# Fitting a nanobody to a thiol-disulfide isomerase

A glutamate, following a proline in a loop, was the most distinctive residue of this site on a thiol-disulfide isomerase from Oceanospirillales. It offered a charged hydrogen-bond acceptor beside the hydrophobic side chains of neighbouring loops, strands and helices. All structures and binding effects described here were computed, and none was measured.

Target sequence: MRTMLLSLLLLLPSLAAAASDGPAYSHWYDPARDPVADYAAAAADAEKQDKLVLMILGGDWCSWCHRLDKFISSRPELNERLHEQFVVMKVNFSEDNENEAFIGQLPEFLGYPHFFIASADQEIIGAQNTGLLEEGEGYSLQAIEAFLSQWEDYSQKVAK

Starting nanobody: QVQLQESGGGLVQAGGSLRLSCAASGTIFSIFPYGWYRQAPGKEREFVATITSSGSTDYADSVKGRFTISRDNAKNTVYLQMNSLKPEDTAVYYCAVKVGIFPTSTYWGQGTQVTVSS

In silico complex, binder last:
């Protein structure tokens, strides 16, 4: 009697692959999106992944927003550090749609791009003036690394 | 957990002054606007004053020129200086902060009683 061992290969969807494609709310400053619905979705995803929400306020018109996106996305190690901590949510401000009902409820800020950090409970727990991250015509690697380290330290202190 | 603790209330004669304090903990004080509200017996809670993170202020018409809101980010404290007090200023005074976009993201202190005798 030969018993054939049937190896059941469980294909678990890669969490990294799902994160690398990203949800629709993290791709673009899209005037057609509802930021209230997106915030609820981003918070739910952050809870599942044990992460914070990074709200990036900006618009397609915003050259510094594009420079920031390129600065991070062109640096794989930096991009990985950001997405390991944060579910990223893009919030549109534009002539087409200023999103006044959502943006008007956020703490005061000076301009775009701007960062707010939220908990999975949808409470604002931090902000970053991204003008302070600038260097010359672009961004400071050291300043962005310091920002990431700050929130890594926060997450370690509150870890359960 | 966000916690707000008011102090500095009491009994004062009309025309007198009081300074209320609101000590905040459990949130990043410097990024949020803070407000003072009050509730007299049998009335709804009403807006008194607000101060933004940049220090811009706004006041209810009934207190303009008499009350001054301020903040000290180093002490995580908001103040309400109340001058030229009137009997109609008698109320429980509440400090508040909103740390999100929903009403449930608003935190209130327990309140401090201000009583202005005529």
């Amino acid at each position: 009697m030969r018993t054939m061992l049937l190896s059941l290969l469980l294909l678990l969807p890669s969490l990294a692959a799902a994160a690398s494609d990203g949800p629709a709310y993290s791709h673009w400053y899209d005037p057609a999106r509802d930021p209230v619905a997106d915030y609820a979705a981003a918070a739910a995803d952050a809870e599942k992944q044990d992460k914070l929400v990074l709200m990036i306020l900006g618009g397609d018109w915003c050259s510094w927003c594009h420079r920031l996106d390129k600065f991070i996305s062109s640096r794989p190690e930096l991009n990985e550090r950001l997405h390991e901590q944060f579910v990223v949510m893009k919030v549109n401000f534009s002539e087409d749609n200023e999103n006044e009902a959502f943006i008007g409820q956020l703490p005061e800020f000076l301009g775009y791009p701007h960062f707010f950090i939220a908990s999975a409970d949808q409470e604002i727990i931090g902000a970053q003036n991204t003008g302070l991250l600038e260097e010359g015509e672009g961004y400071s690697l050291q300043a962005i690394e310091a920002f990431l380290s700050q929130w890594e330290d926060y997450s370690q202190k509150v870890a359960k | 957990q966000v916690q707000l603790q008011e102090s500095g209330g009491g009994l004062v004669q009309a025309g007198g002054s009081l300074r209320l304090s609101c000590a905040a903990s459990g949130t990043i004080f410097s990024i949020f606007p803070y407000g003072w509200y009050r509730q007299a017996p049998g009335k709804e809670r009403e807006f008194v004053a607000t101060i933004t993170s940049s220090g811009s202020t706004d006041y209810a018409d009934s207190v303009k020129g008499r009350f001054t809101i301020s903040r000290d980010n180093a002490k995580n404290t908001v103040y309400l200086q109340m001058n030229s007090l009137k009997p109609e200023d008698t109320a429980v005074y509440y400090c508040a902060v909103k740390v999100g976009i929903f009403p449930t993201s608003t935190y209130w202190g327990q309140g401090t009683q201000v009583t202005v005798s005529s």

Numbering runs sequentially along each chain rather than following an antibody scheme. The nanobody's binding loops divided the site: CDR1 lay against the target's P107 and I124 to A127, CDR2 met E108, and CDR3 reached from Y39, F102 and Q105 to the Q122 to I124 loop. Each trial mutated the current lead, initially the starting nanobody, and was compared with it.

## Trial 1

The mutations were I to F at position 31 (CDR1) and Y to N at position 107 (CDR3). The modelled interface deteriorated, and no reliable pose emerged. The binder's I31 had rested on the target's G126 and A127, while its Y107 had packed against and hydrogen-bonded to the target's E123. Phenylalanine may have been too bulky, or asparagine too short.

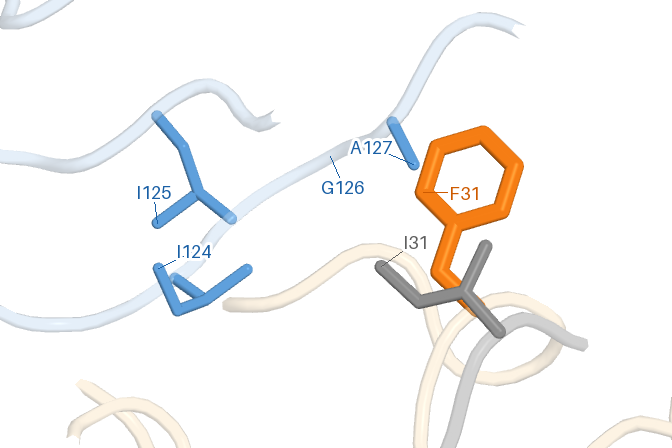
I to F at position 31 near target I124 to A127, with the old side chain gray, the new one orange and target residues blue. These views use one predicted model apiece and draw its polar contacts as dashes; the text follows the consensus of the predictions, so the two can differ.

## Trial 2

Three CDR3 mutations, K to R at position 98, I to A at position 101 and Y to F at position 107, were expected to reduce affinity. The binder's K98 had hydrogen-bonded to the target's Q105, and I101 had nestled against target Y39, F102 and Q105. The variant's placement was uncertain, but alanine offers less hydrophobic surface, and phenylalanine lacks tyrosine's hydrogen-bonding hydroxyl.

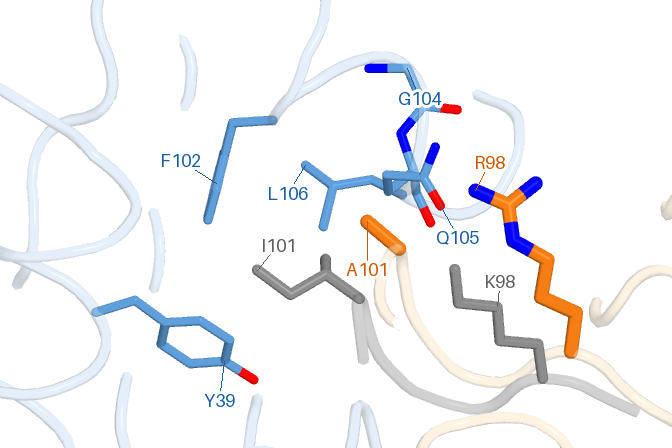
I to A at position 101 and K to R at position 98, overlaid on the earlier pose near target Y39, F102 and Q105.

## Trial 3

With T to D at position 52 (CDR2), F to Y at position 102 and Y to E at position 107 (both CDR3), the modelled interface deteriorated. No dependable pose remained. The binder's F102 had leaned on target Q122, while T52 and Y107 had hydrogen-bonded to target E108 and E123, respectively. Those glutamates plausibly repelled the new acids.

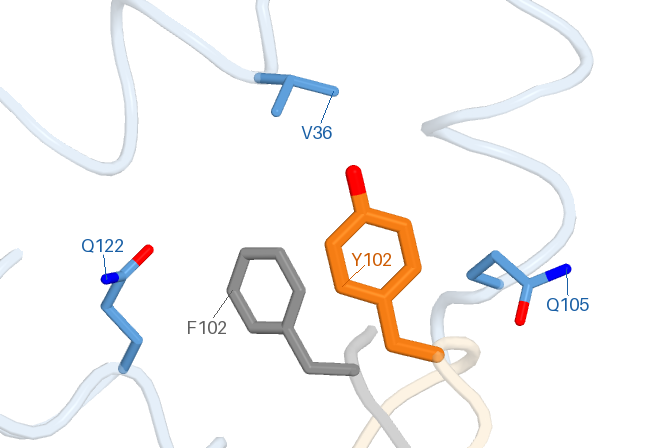
F to Y at position 102, overlaid on the earlier pose near target V36, Q105 and Q122.

## Trial 4

Predicted affinity fell after S to Y at position 54 (CDR2) and F to S at position 102 (CDR3). The binder's S54 had bonded to target E108 through both backbone and side chain, and its F102 had covered target Q122. Without a trustworthy pose, the cost of replacing either could not be assigned.

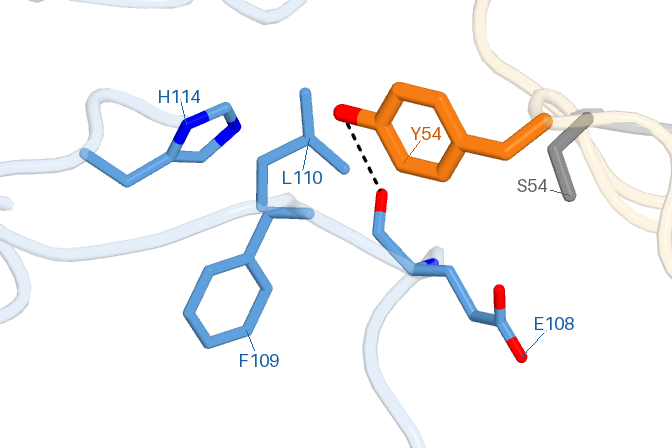
S to Y at position 54 near target E108, F109 and L110.

## Trial 5

Combining S to Q at position 53 (CDR2) with Y to F at position 107 was expected to reduce affinity. The binder's S53 had only grazed target E108, so the lost hydroxyl facing target E123 was a possible cause, although the complex could not be modelled confidently. The starting nanobody remained the current lead.

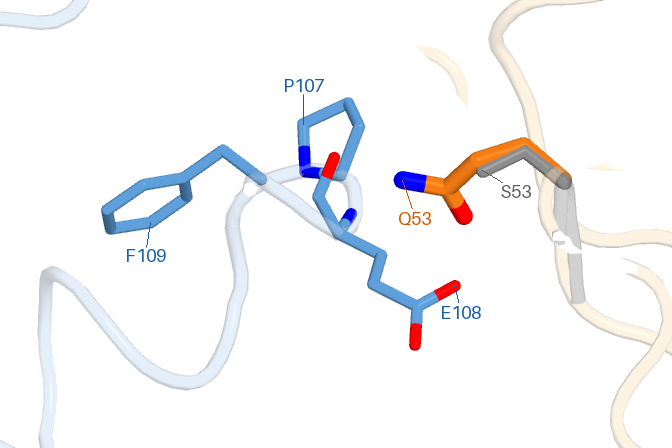
S to Q at position 53, overlaid on the earlier pose near target P107, E108 and F109.

## Trial 6

Two CDR1 mutations were paired, I to N at position 28 and I to L at position 31, and the modelled interface improved greatly. The binder's I28 had packed on target I125 and W151, whereas N28 merely brushed I125 and G126. L31 kept the contact with target G126 but exchanged A127 for P107. In CDR2, T52 lost its hydrogen bond to target E108, while S53 now made one.

Leucine branches farther from the backbone than isoleucine, which may have suited the proline ring, but the contacts did not fully explain so large a gain. Both mutations were carried forward in the new lead.

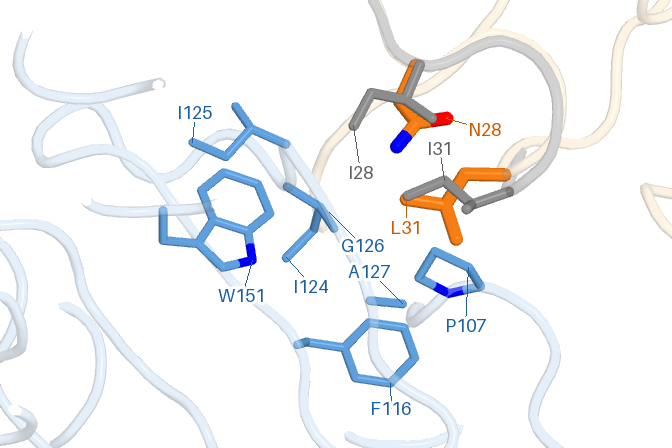
I to L at position 31 and I to N at position 28 near target P107, I125, G126 and W151.

## Trial 7

The mutations T to S at position 52 and, in CDR3, G to A at position 100 and S to D at position 105 were expected to reduce affinity sharply. The original residues had made only glancing contacts, T52 with target E108 and the others around target Q122, which did not explain the failure to find a convincing pose. Glycine may have permitted a necessary loop conformation.

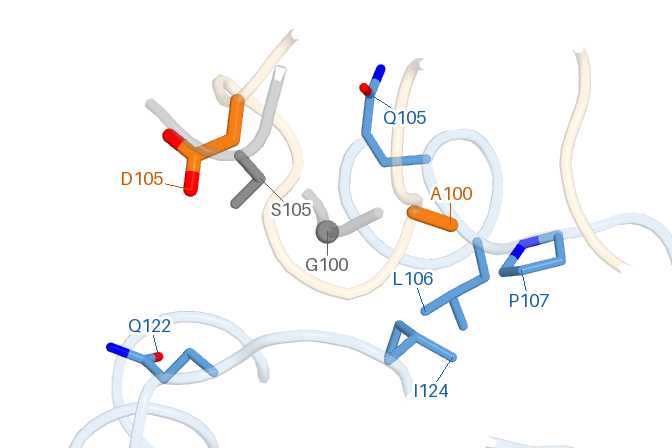
G to A at position 100 and S to D at position 105, overlaid on the earlier pose near target Q105, Q122 and I124.

## Trial 8

After V to Q at position 99 and I to W at position 101, both in CDR3, the modelled interface deteriorated severely. The binder's V99 had packed on target E123 and formed a backbone-to-backbone hydrogen bond with I124. Glutamine could retain that bond in principle, but tryptophan may have crowded target Y39 and F102. The resulting pose was too uncertain to tell.

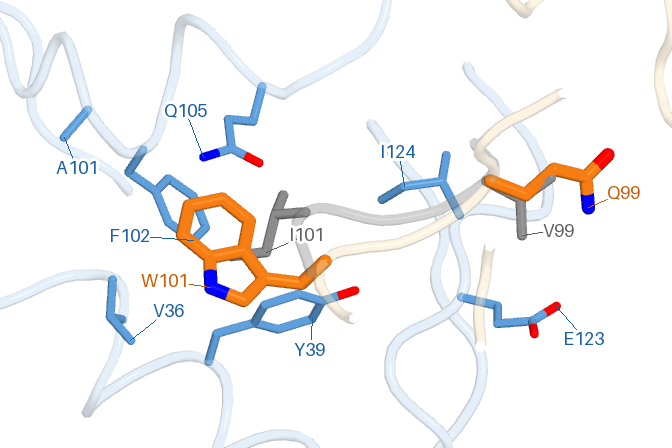
I to W at position 101 and V to Q at position 99 near target Y39, F102, E123 and I124.

## Trial 9

A large predicted loss of affinity followed N to F at position 28, I to Q at position 101 and Y to R at position 107. No credible pose was found. The binder's N28 had been peripheral, but polar glutamine probably suited the target's aromatic patch poorly. Arginine's potential attraction to target E123 did not rescue the combination.

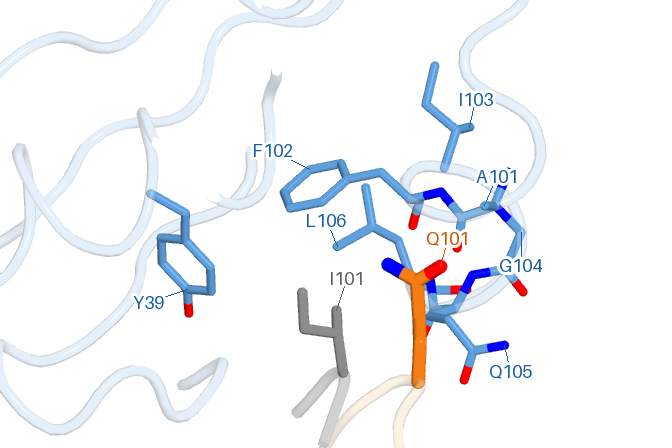
I to Q at position 101, overlaid on the earlier pose near target Y39, F102 and Q105.

## Trial 10

Next came N to G at position 28, G to A at position 100 and Y to W at position 107. The modelled interface deteriorated markedly, leaving the orientation unresolved. Of the replaced residues, only Y107 had made substantial contact, with target E123. Tryptophan's different donor geometry, or altered flexibility in either loop, could have been responsible.

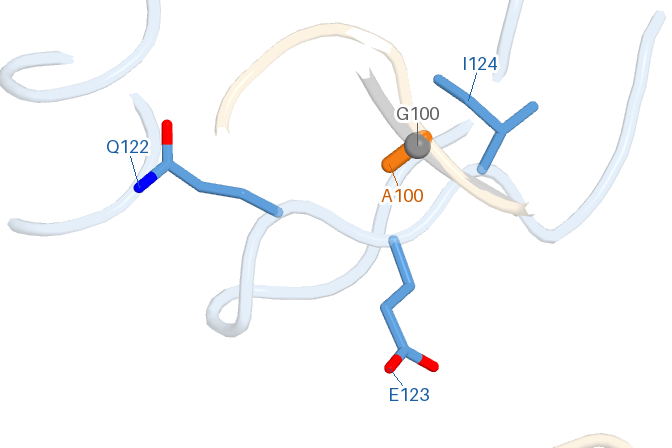
G to A at position 100, overlaid on the earlier pose near target Q122, E123 and I124.

## Trial 11

Introducing L to Q at position 31, T to K at position 52 and S to K at position 53 was expected to reduce affinity greatly. The variant had no well-defined pose. Glutamine put an amide where leucine had covered target P107 and G126. The lysines complemented target E108 in charge, but may have been too long to reproduce serine's hydrogen bond.

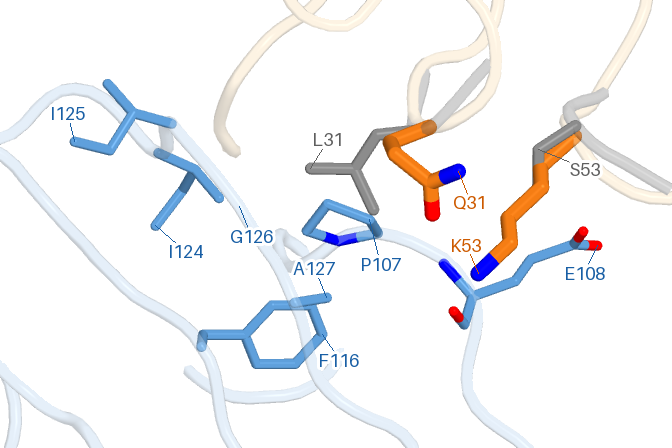
L to Q at position 31 and S to K at position 53, overlaid on the earlier pose near target P107, E108 and G126.

## Trial 12

With S to K at position 53 and V to N at position 99, the modelled interface deteriorated steeply, and the binder could not be placed reliably. The serine that had bonded to target E108 was gone again. Valine also favors extended backbones more than asparagine does, so the pairing with target I124 may have suffered.

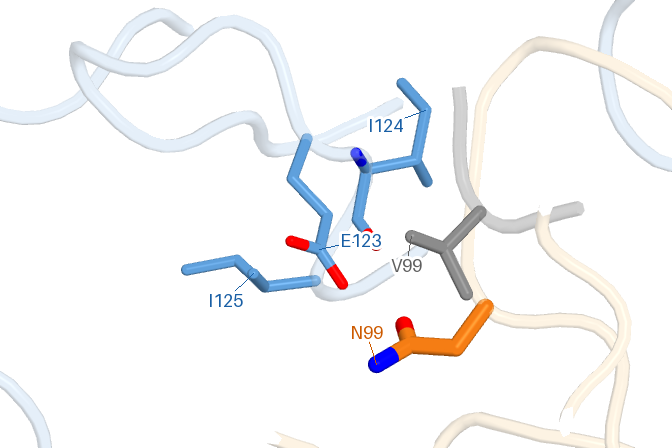
V to N at position 99 near target E123, I124 and I125.

## Trial 13

The CDR1 mutations N to I at position 28, L to I at position 31 and F to H at position 32 were expected to reduce affinity. The restored I28 and I31 packed on target I125 and G126, respectively. The binder's F32 had touched target P107 and I124, whereas H32 packed on I124 and hydrogen-bonded to its backbone. T52 regained its bond to target E108.

These added bonds did not suffice, perhaps because neither position 31 nor position 32 now covered the target's proline. The trial 6 design remained the current lead.

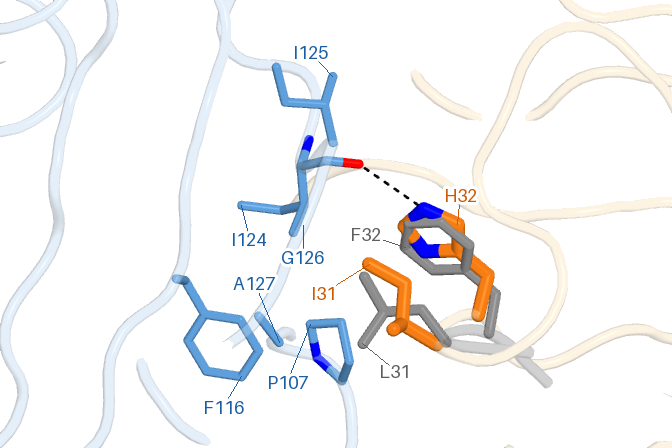
L to I at position 31 and F to H at position 32 near target P107, I124 and G126.

## Trial 14

Predicted affinity dropped substantially with S to G at position 53 and K to E at position 98. These removed the side chains donating hydrogen bonds to target E108 and Q105, respectively, and added negative charge near an acidic site. Either could explain why no reliable complex emerged.

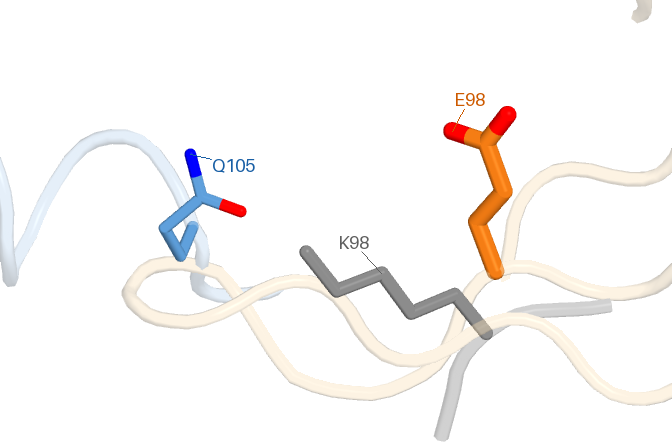
K to E at position 98, overlaid on the earlier pose near target Q105.

## Trial 15

The pair S to E at position 54 and I to H at position 101 made the modelled interface deteriorate sharply, with no secure pose. An acid replaced a hydrogen-bond partner of target E108, inviting repulsion. Histidine probably also matched target Y39 and F102 less well than isoleucine had.

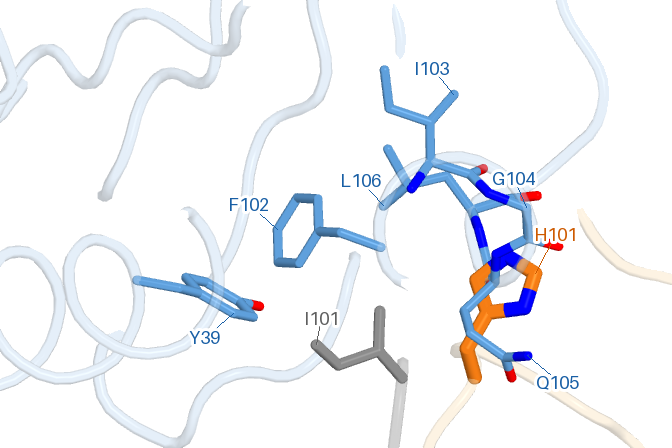
I to H at position 101, overlaid on the earlier pose near target Y39, F102 and Q105.

## Trial 16

Together, F to H at position 32, S to N at position 53 and S to M at position 54 were expected to enhance affinity greatly. H32 again bonded to the backbone of target I124, but this time L31 covered P107 and gained contacts with I124 and I125. N53 traded serine's bond to target E108 for one to its backbone, and packed on P107 and E108. M54 gave up serine's hydrogen bonds but lay across target E108, F109 and L110, while T52 recovered its bond to E108.

Flexible, hydrophobic methionine plausibly exploited surface that serine could not reach, although no mutation could be credited alone. All three were kept.

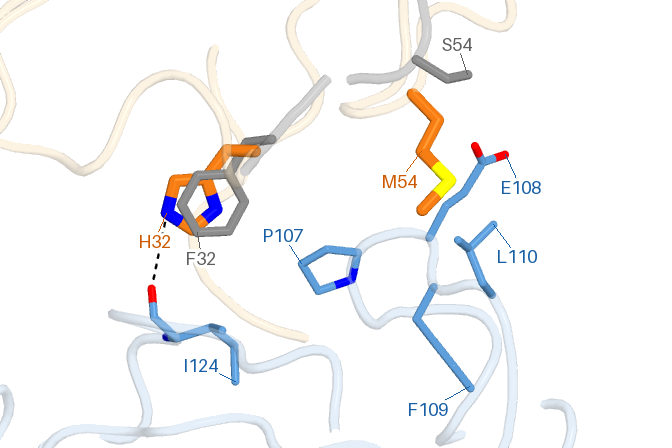
S to M at position 54 and F to H at position 32 near target E108, F109, L110 and I124.

## What the predictions favored

The trial 16 design was the best overall, with a confidently modelled interface and much higher predicted affinity than the start. It carried N28, L31, H32, N53 and M54.

Final nanobody: QVQLQESGGGLVQAGGSLRLSCAASGTNFSLHPYGWYRQAPGKEREFVATITNMGSTDYADSVKGRFTISRDNAKNTVYLQMNSLKPEDTAVYYCAVKVGIFPTSTYWGQGTQVTVSS

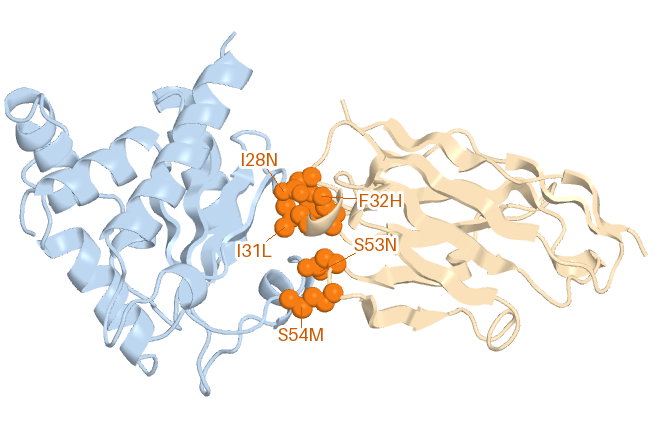
The final complex, with the target pale blue, the binder pale orange and side chains differing from the start as orange spheres.

The predictions favored hydrophobic cover at three places: binder L31 over target P107 and I124 to G126, M54 over target F109 and L110, and I101 against target Y39, F102, Q105 and L106. The binder's F102 added aromatic packing on target Y39 and Q122, while position 28 needed no large hydrophobic group.

Polar recognition favored compact, neutral donors at binder positions 52 and 53 for target E108, with H32 and the V99 backbone engaging the backbone of target I124. The binder's K98 and Y107 bonded to target Q105 and E123, respectively.

The predictions disfavored acids facing the target's glutamates, lysine at position 53, and every replacement tried for the binder's K98, V99, G100, I101, F102 and Y107. Because mutations always came in groups, these warnings applied more firmly to the combinations than to any single substitution.